# Fitting a minibinder to a stress-response A/B barrel protein

A helix-borne histidine, able both to offer a flat ring and to form hydrogen bonds, marked the site on this target, a stress-response A/B barrel domain-containing protein from Actinomycetes. Every structure and every effect on binding described here was computed, not measured.

Target sequence: MIYHGNRFTFRPGVPREQLDQALESLRNQGRAIPSVRSFVVGRDHGGEFEWGATFVIDDLDGYWEYLVHPSHLHTDRVGLPLVDRFESFDITDDPDPEFGAKVAALHRRRFESDPELTALITGLGSYTGSGAPAPRQG

Starting minibinder, 79 residues: MSRRRNRRGRPLTPEEREAALELLSTFIDIDKEPLAAGRITEEQFQAAVKLYRKATFEYLLLTAPANKEEREALRRAVQ

Modelled complex:
């Protein structure tokens, strides 16, 4: 079982209607993506971020299905330009010591296949955590 | 590392396939308002349409049966 999620803070001055559209697009992911068992989208409490989303996914096969679903692309397109700070996390009971590296590799595979998505994530003020691009010599 | 267990993930139901195509139409329609308002250009709108069509086609292929005729039908359906 994988609890995949994000914590984020919007940039100052973004119109309320665009914030609401971005948040609703996250809820659409939870409803539309067949590999998502359950989800929560709302305020993030207790930390540095204002908002968060959590999606429950069975395994890495379902994780890839989630990553490449067009609802996820839609959220990235309407939401990422509004976001300043972005963190991804993946909490799992999978005992595989390579789990974190496998998740990072799935995100990298997605970014490398889509130059428009790569441009969107470079516009973030910060991107940290389980899905964040890592530096490399290429 | 082989990922053979991933290769025959569950096929989409007809309802799930139709829902994906309906979402494609919805995403294109959402971008018509900023286009009409002048917040995006025609070039930006067409680039977005291309991205949504590509993502929808690739998603349907990921879960589609290995039937060549059905793959051609999916290619037409996202146009």
């Amino acid at each position: 079982m994988i609890y995949h999620g994000n914590r984020f803070t919007f940039r100052p001055g973004v119109p309320r209607e665009q914030l609401d559209q971005a948040l609703e697009s996250l809820r659409n992911q939870g409803r539309a993506i067949p590999s998502v068992r359950s989800f929560v989208v709302g305020r993030d409490h207790g930390g540095e971020f204002e908002w968060g989303a959590t999606f429950v996914i069975d395994d890495l096969d379902g994780y890839w299905e989630y990553l490449v679903h067009p609802s996820h692309l839609h959220t990235d397109r309407v939401g990422l330009p509004l976001v300043d700070r972005f963190e991804s996390f993946d909490i799992t009971d999978d005992p595989d010591p390579e789990f974190g590296a496998k998740v990072a590799a799935l995100h990298r595979r997605r970014f490398e296949s889509d130059p428009e998505l790569t441009a969107l994530i470079t516009g973030l003020g910060s991107y940290t955590g389980s899905g964040a691009p890592a530096p490399r010599q290429g | 590392m082989s990922r053979r267990r991933n290769r025959r993930g569950r096929p989409l139901t007809p309802e799930e396939r139709e829902a994906a195509l309906e979402l494609l139409s919805t995403f294109i329609d959402i971008d018509k308002e900023p286009l009409a308002a002048g917040r995006i250009t025609e070039e930006q709108f067409q680039a977005a349409v291309k991205l949504y069509r590509k993502a929808t086609f690739e998603y349907l292929l990921l879960t589609a049966p290995a039937n060549k005729e059905e793959r051609e039908a999916l290619r037409r359906a996202v146009q």

The binder met that histidine, H74, and its neighbours with two helices joined by a loop. Each mutant was made from the working design, the best so far, and compared with it.

## The two helices around target P70

The first mutant combined R to L at position 10, F to L at position 27 and L to E at position 62. Binder R10, in a loop, had grazed target P34; F27, in helix 1, had rested against target P70, S71 and H74; and L62, in helix 2, had met target E65. Predicted affinity fell sharply, and no reliable complex emerged. A lost ring or an acid facing E65 could have been responsible, but the swaps were not separated.

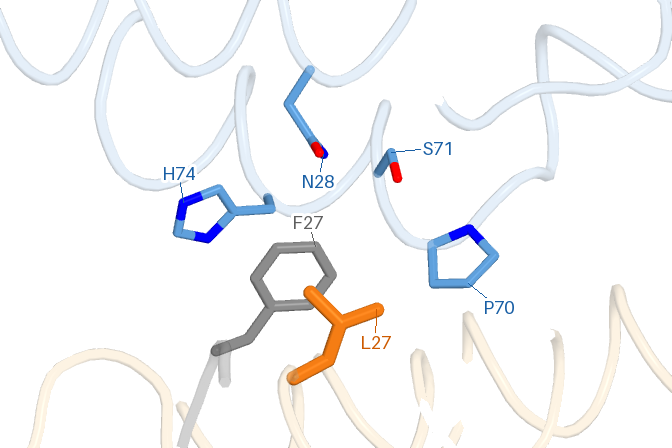
F to L at position 27, overlaid on the earlier pose, with the old side chain gray, the new one orange, and target N28, P70, S71 and H74 blue. The close-ups each come from a single predicted structure, whose polar contacts are dashed; a bond that most other predictions lack is treated as absent in the text.

Next came F to R at position 27, I to L at position 30 and A to R at position 55. Alongside binder F27, I30 had touched target H74, while A55 in helix 2 had touched target P70. The modelled interaction got far weaker, leaving the binder's placement uncertain. Two long, charged side chains probably suited this closely packed patch poorly, although no single swap could be blamed.

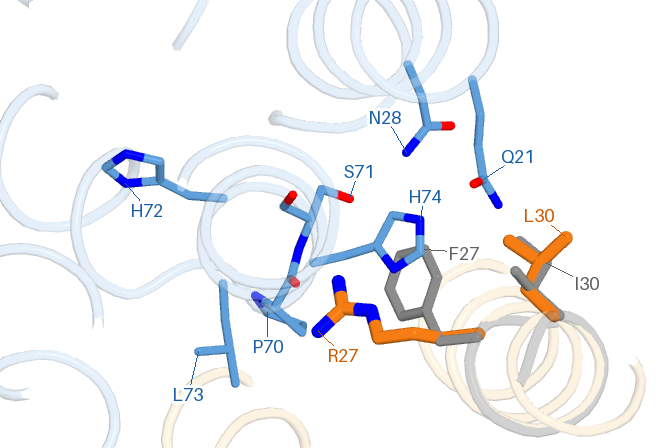
F to R at position 27 and I to L at position 30, overlaid on the earlier pose near target Q21, P70, S71 and H74.

L to N at position 51 changed a helix 2 residue that lay against target E116. Predicted affinity was much lower, with no dependable binding arrangement. Leucine can cover the carbon stem of a glutamate, and the shorter, polar asparagine presumably could not.

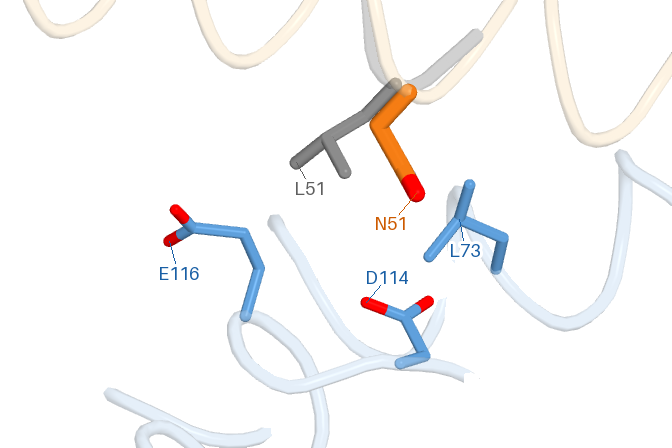
L to N at position 51, overlaid on the earlier pose beside target L73, D114 and E116.

K to E at position 54 reversed the charge of a helix 2 residue that hydrogen-bonded to the backbone of target S113. Predicted affinity was about unchanged, and the swap was not kept. The glutamate found no lasting partner, and binder Y52 lost its hydrogen bond to target R77, suggesting that neither bond contributed much.

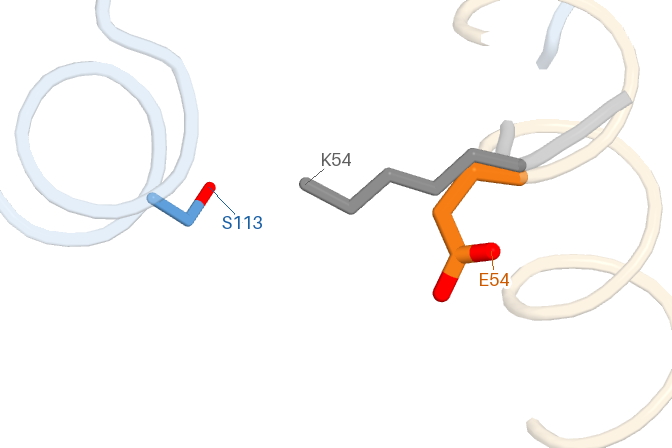
K to E at position 54, with target S113.

## The connecting loop and the central patch

R to Y at position 39 replaced a loop residue that had no consistent contact with the target. Predicted affinity rose, and this became the working design. The tyrosine lay against target P15 and Q18, and binder I30 reached target Q21. Meanwhile, binder D31 and Y52 lost their salt bridge and hydrogen bond, respectively, to target R77, and binder A55 eased away from target P70. The ring's new footing apparently outweighed those losses.

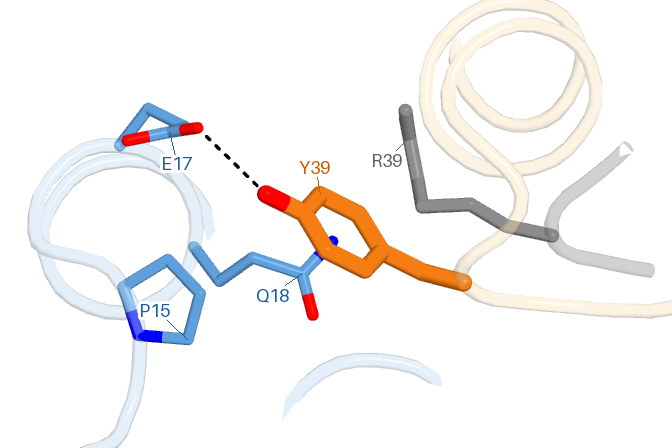
R to Y at position 39, with target P15, E17 and Q18.

F to E at position 27 put an acid where the ring had met target P70, S71 and H74. The modelled interaction became much weaker, and the binder could not be placed with confidence. This swap isolated position 27: covering the proline and histidine rings likely called for a broad nonpolar face, whereas burying a carboxylate means stripping away its water.

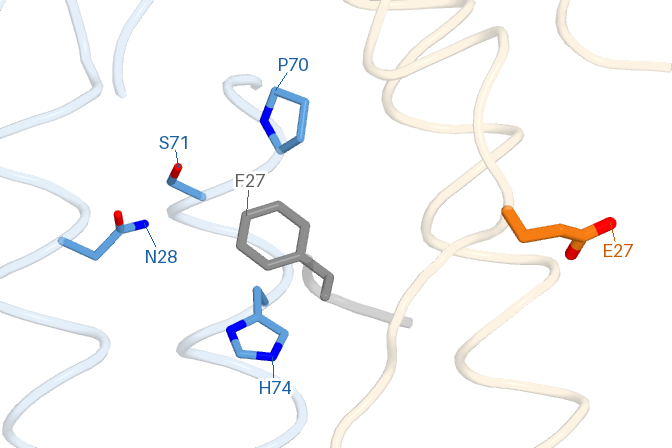
F to E at position 27, overlaid on the earlier pose with target N28, P70, S71 and H74.

Y to K at position 59 altered a helix 2 residue that touched target H69 and P70 and hydrogen-bonded to target E65. Predicted affinity dropped steeply, and no trustworthy complex remained. Although lysine could in principle pair with E65, its flexible chain was probably a poor substitute for the ring.

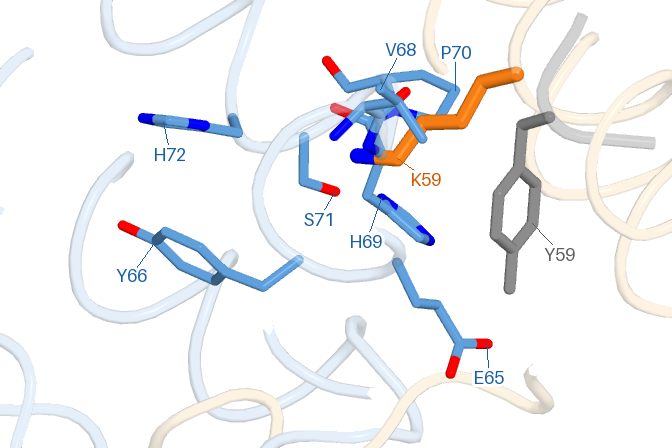
Y to K at position 59, overlaid on the earlier pose near target E65, H69 and P70.

## Helix 1 and the stretch from target H74 to V78

I to W at position 30 enlarged a side chain that contacted target Q21 and H74. Predicted affinity was far lower. The binder shifted, the tryptophan held no stable contact, and binder L51 parted from target E116. The indole was plausibly too bulky for the space isoleucine had filled.

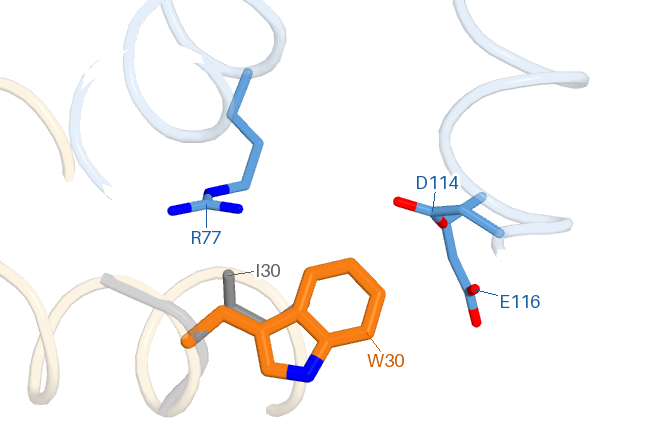
I to W at position 30, with the old binder overlaid on the new pose and target R77, D114 and E116 drawn.

D to E at position 31 lengthened an acid that by then hydrogen-bonded to target H74. The modelled interaction weakened greatly. The glutamate formed a salt bridge with target R77, but the binder moved, pulling its I30 off target Q21 and its Y39 off target P15 and Q18. One extra methylene seemed to have bought an ion pair at the cost of wider packing.

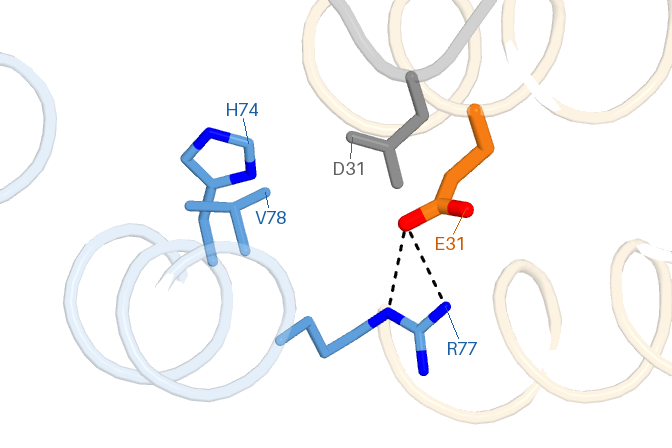
D to E at position 31, with target H74, R77 and V78.

P to L at position 34 changed a helix 1 residue of the binder that lacked a regular target partner. The modelled interaction got stronger, and the swap joined Y39 in the working design. The leucine reached target V78, and binder Y39 added contact with target E17. Pairing two aliphatic side chains probably helped, and removing a proline may also have steadied the helix.

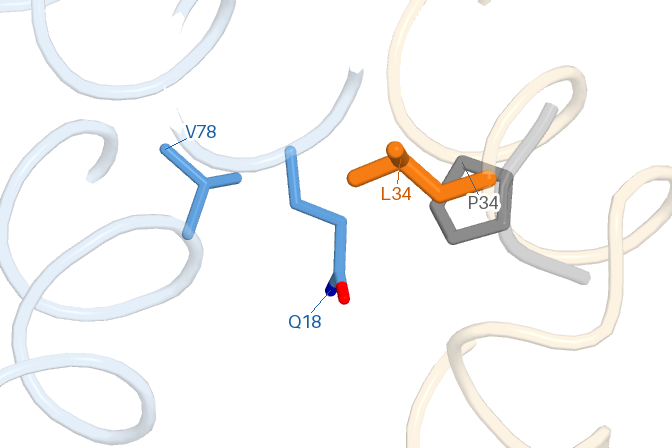
P to L at position 34, with target Q18 and V78.

## The loop and its flanking helices

Y to L at position 39 removed the ring that lay along target P15, E17 and Q18, together with its hydrogen bond to E17. Predicted affinity fell a long way. The leucine made no sustained contact, binder I30 lost target Q21 and H74, and binder D31 lost its bond to H74. Hydrophobicity alone appeared insufficient here; tyrosine's reach and flat face may have helped seat helix 1.

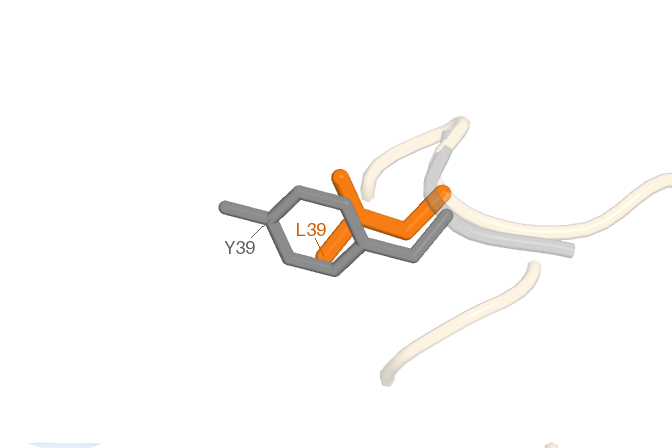
Y to L at position 39, with the old binder overlaid on the new pose and no target residue near enough to draw.

T to V at position 56 exchanged a hydroxyl for a methyl on a helix 2 residue that only brushed target P70. Predicted affinity held roughly level, so threonine stayed. Valine made fuller contact with P70, though apparently too little to matter.

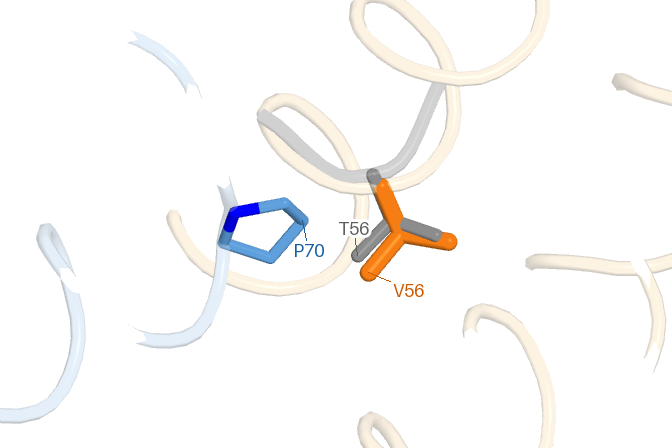
T to V at position 56, with target P70.

Another mutant joined F to V at position 27, Y to N at position 39 and L to H at position 62. Binder F27 had covered target P70, S71 and H74, Y39 had engaged target P15, E17 and Q18, and L62 had skimmed target E65. The modelled interaction was far weaker, with no credible docking. Losing two aromatic contacts at once was a likely cause, though each swap's share was unknown.

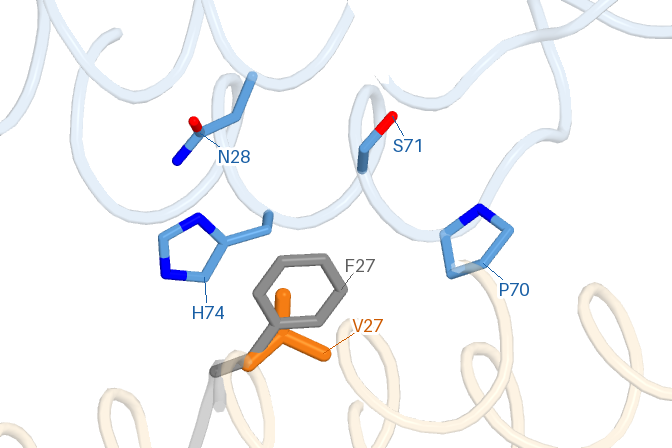
F to V at position 27, with target N28, P70, S71 and H74.

I to T at position 30, L to D at position 34 and Y to M at position 39 also came together. The old residues had touched target Q21 and H74, target V78, and target P15, E17 and Q18, respectively. Predicted affinity declined sharply. Threonine only grazed the isoleucine's partners, and methionine kept just Q18. Binder D34 and D31 both formed salt bridges with target R77, while binder L23, D31 and L51 lost their respective contacts with target A32, H74 and R77. The ion pairs seemingly could not repay the combined loss of fit.

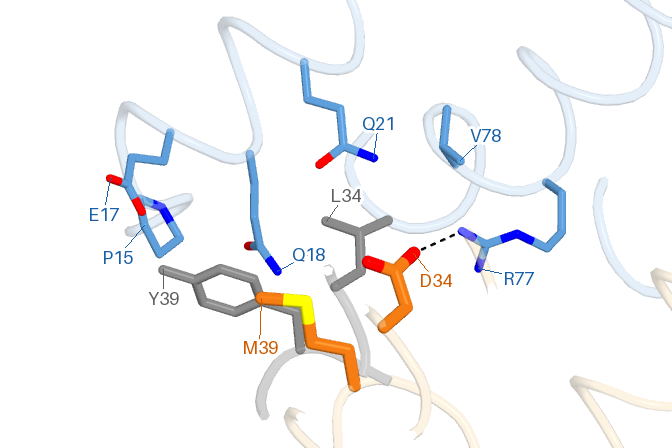
Y to M at position 39 and L to D at position 34, with target P15, E17, Q18, Q21, R77 and V78.

## The face of helix 2

A to L at position 55 added bulk where alanine sat lightly against target V68, P70 and L73. Predicted affinity was much lower, and no convincing complex was found. There was probably room for only a small side chain, a reading consistent with the earlier mutant carrying arginine here.

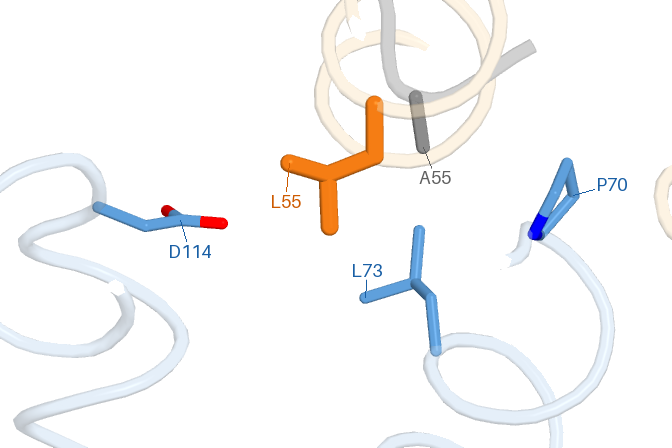
A to L at position 55, with target P70, L73 and D114.

R to K at position 5, E to M at position 16 and A to M at position 47 were made at once. Binder R5, in a loop, and A47, in helix 2, had no persistent target contact, and E16, in helix 1, had just brushed target P34. Predicted affinity was higher, and all three entered the working design. Binder M47 settled against target E116, and binder Y59 gained packing with target E65, while K5 and M16 found no steady partners. Methionine's reach at position 47 offered a plausible explanation, but no mutant tested it alone.

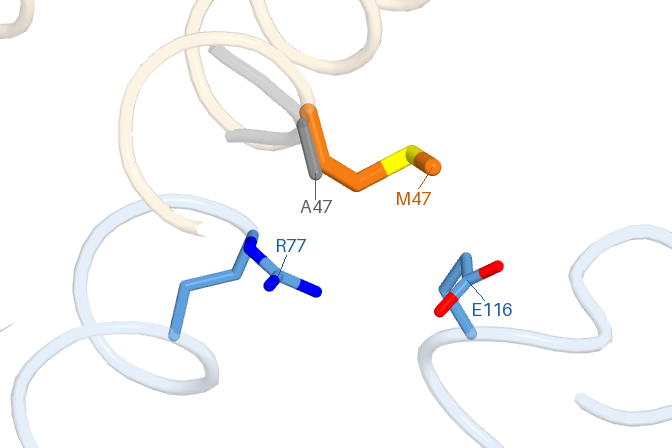
A to M at position 47, with target R77 and E116.

## Side chains facing target Q18 and H74

Y to R at position 39 restored the original loop residue where tyrosine had touched target P15, E17 and Q18. The modelled interaction got much weaker. Arginine retained only Q18. Binder D31 and Y52 regained their polar links to target R77, but binder L23, I30 and D31 lost target A32, Q21 and H74, respectively. This again suggested that the tyrosine influenced how all of helix 1 sat.

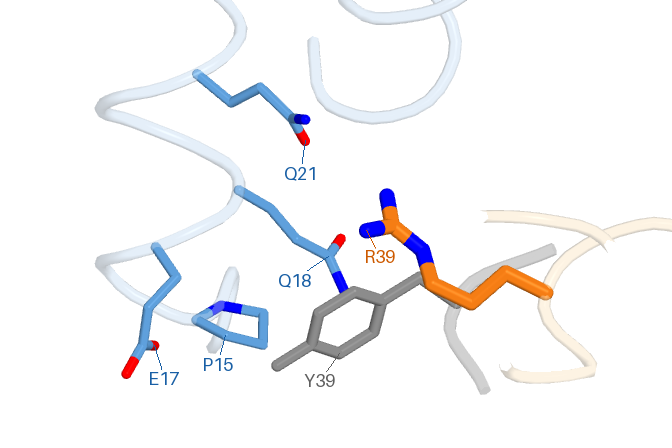
Y to R at position 39, with target P15, E17, Q18 and Q21.

D to N at position 31 turned the acid that hydrogen-bonded to target H74 into an amide of similar size. Predicted affinity fell heavily, and the binder had no well-defined placement. With the glutamate mutant, this implied that both charge and length mattered, although there were no new contacts to confirm why.

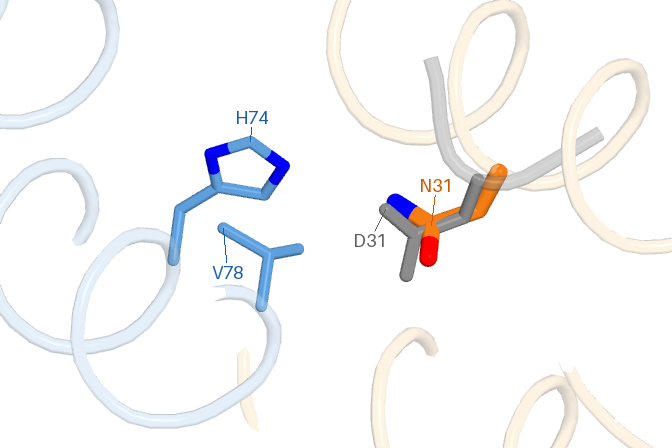
D to N at position 31, overlaid on the earlier pose with target H74 and V78.

## The whole interface

The best design carried R to K at position 5, E to M at position 16, P to L at position 34, R to Y at position 39 and A to M at position 47. Its predicted affinity was far higher than that of the starting binder, and its interface was modelled with confidence.

Final sequence: MSRRKNRRGRPLTPEMREAALELLSTFIDIDKELLAAGYITEEQFQMAVKLYRKATFEYLLLTAPANKEEREALRRAVQ

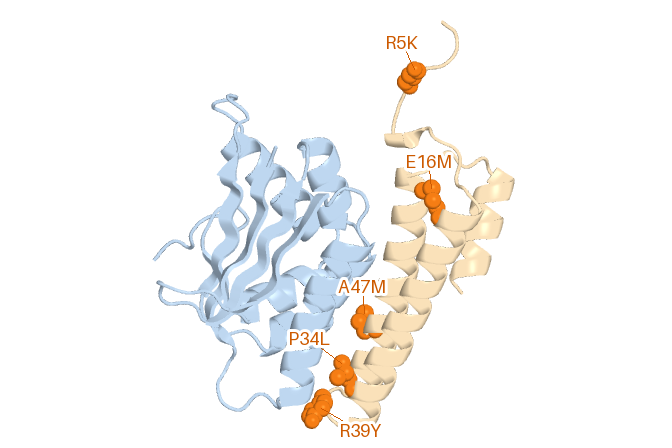
The final complex, with the target pale blue, the binder pale orange and the side chains that differ from the start as orange spheres.

The predictions favored aromatic rings around the target's central helix: binder F27 against target P70, S71 and H74, and binder Y59 against target E65, H69 and P70. Binder Y52 covered target L73, H74 and R77, and binder L23 met target A32, though neither was varied. Close fit called for a small alanine at binder position 55, a medium-sized isoleucine at 30 and a short, charged aspartate at 31. Farther out, the models preferred tyrosine at 39 for target P15, E17 and Q18, leucine at 34 for target V78, and leucine at 51, possibly aided by methionine at 47, for target E116. Binder positions 54 and 56 tolerated the swaps tried.

The predictions disfavored replacing the tested rings with charged or smaller side chains, adding bulk at 30 or 55, making position 51 polar, and trading packing for salt bridges to target R77.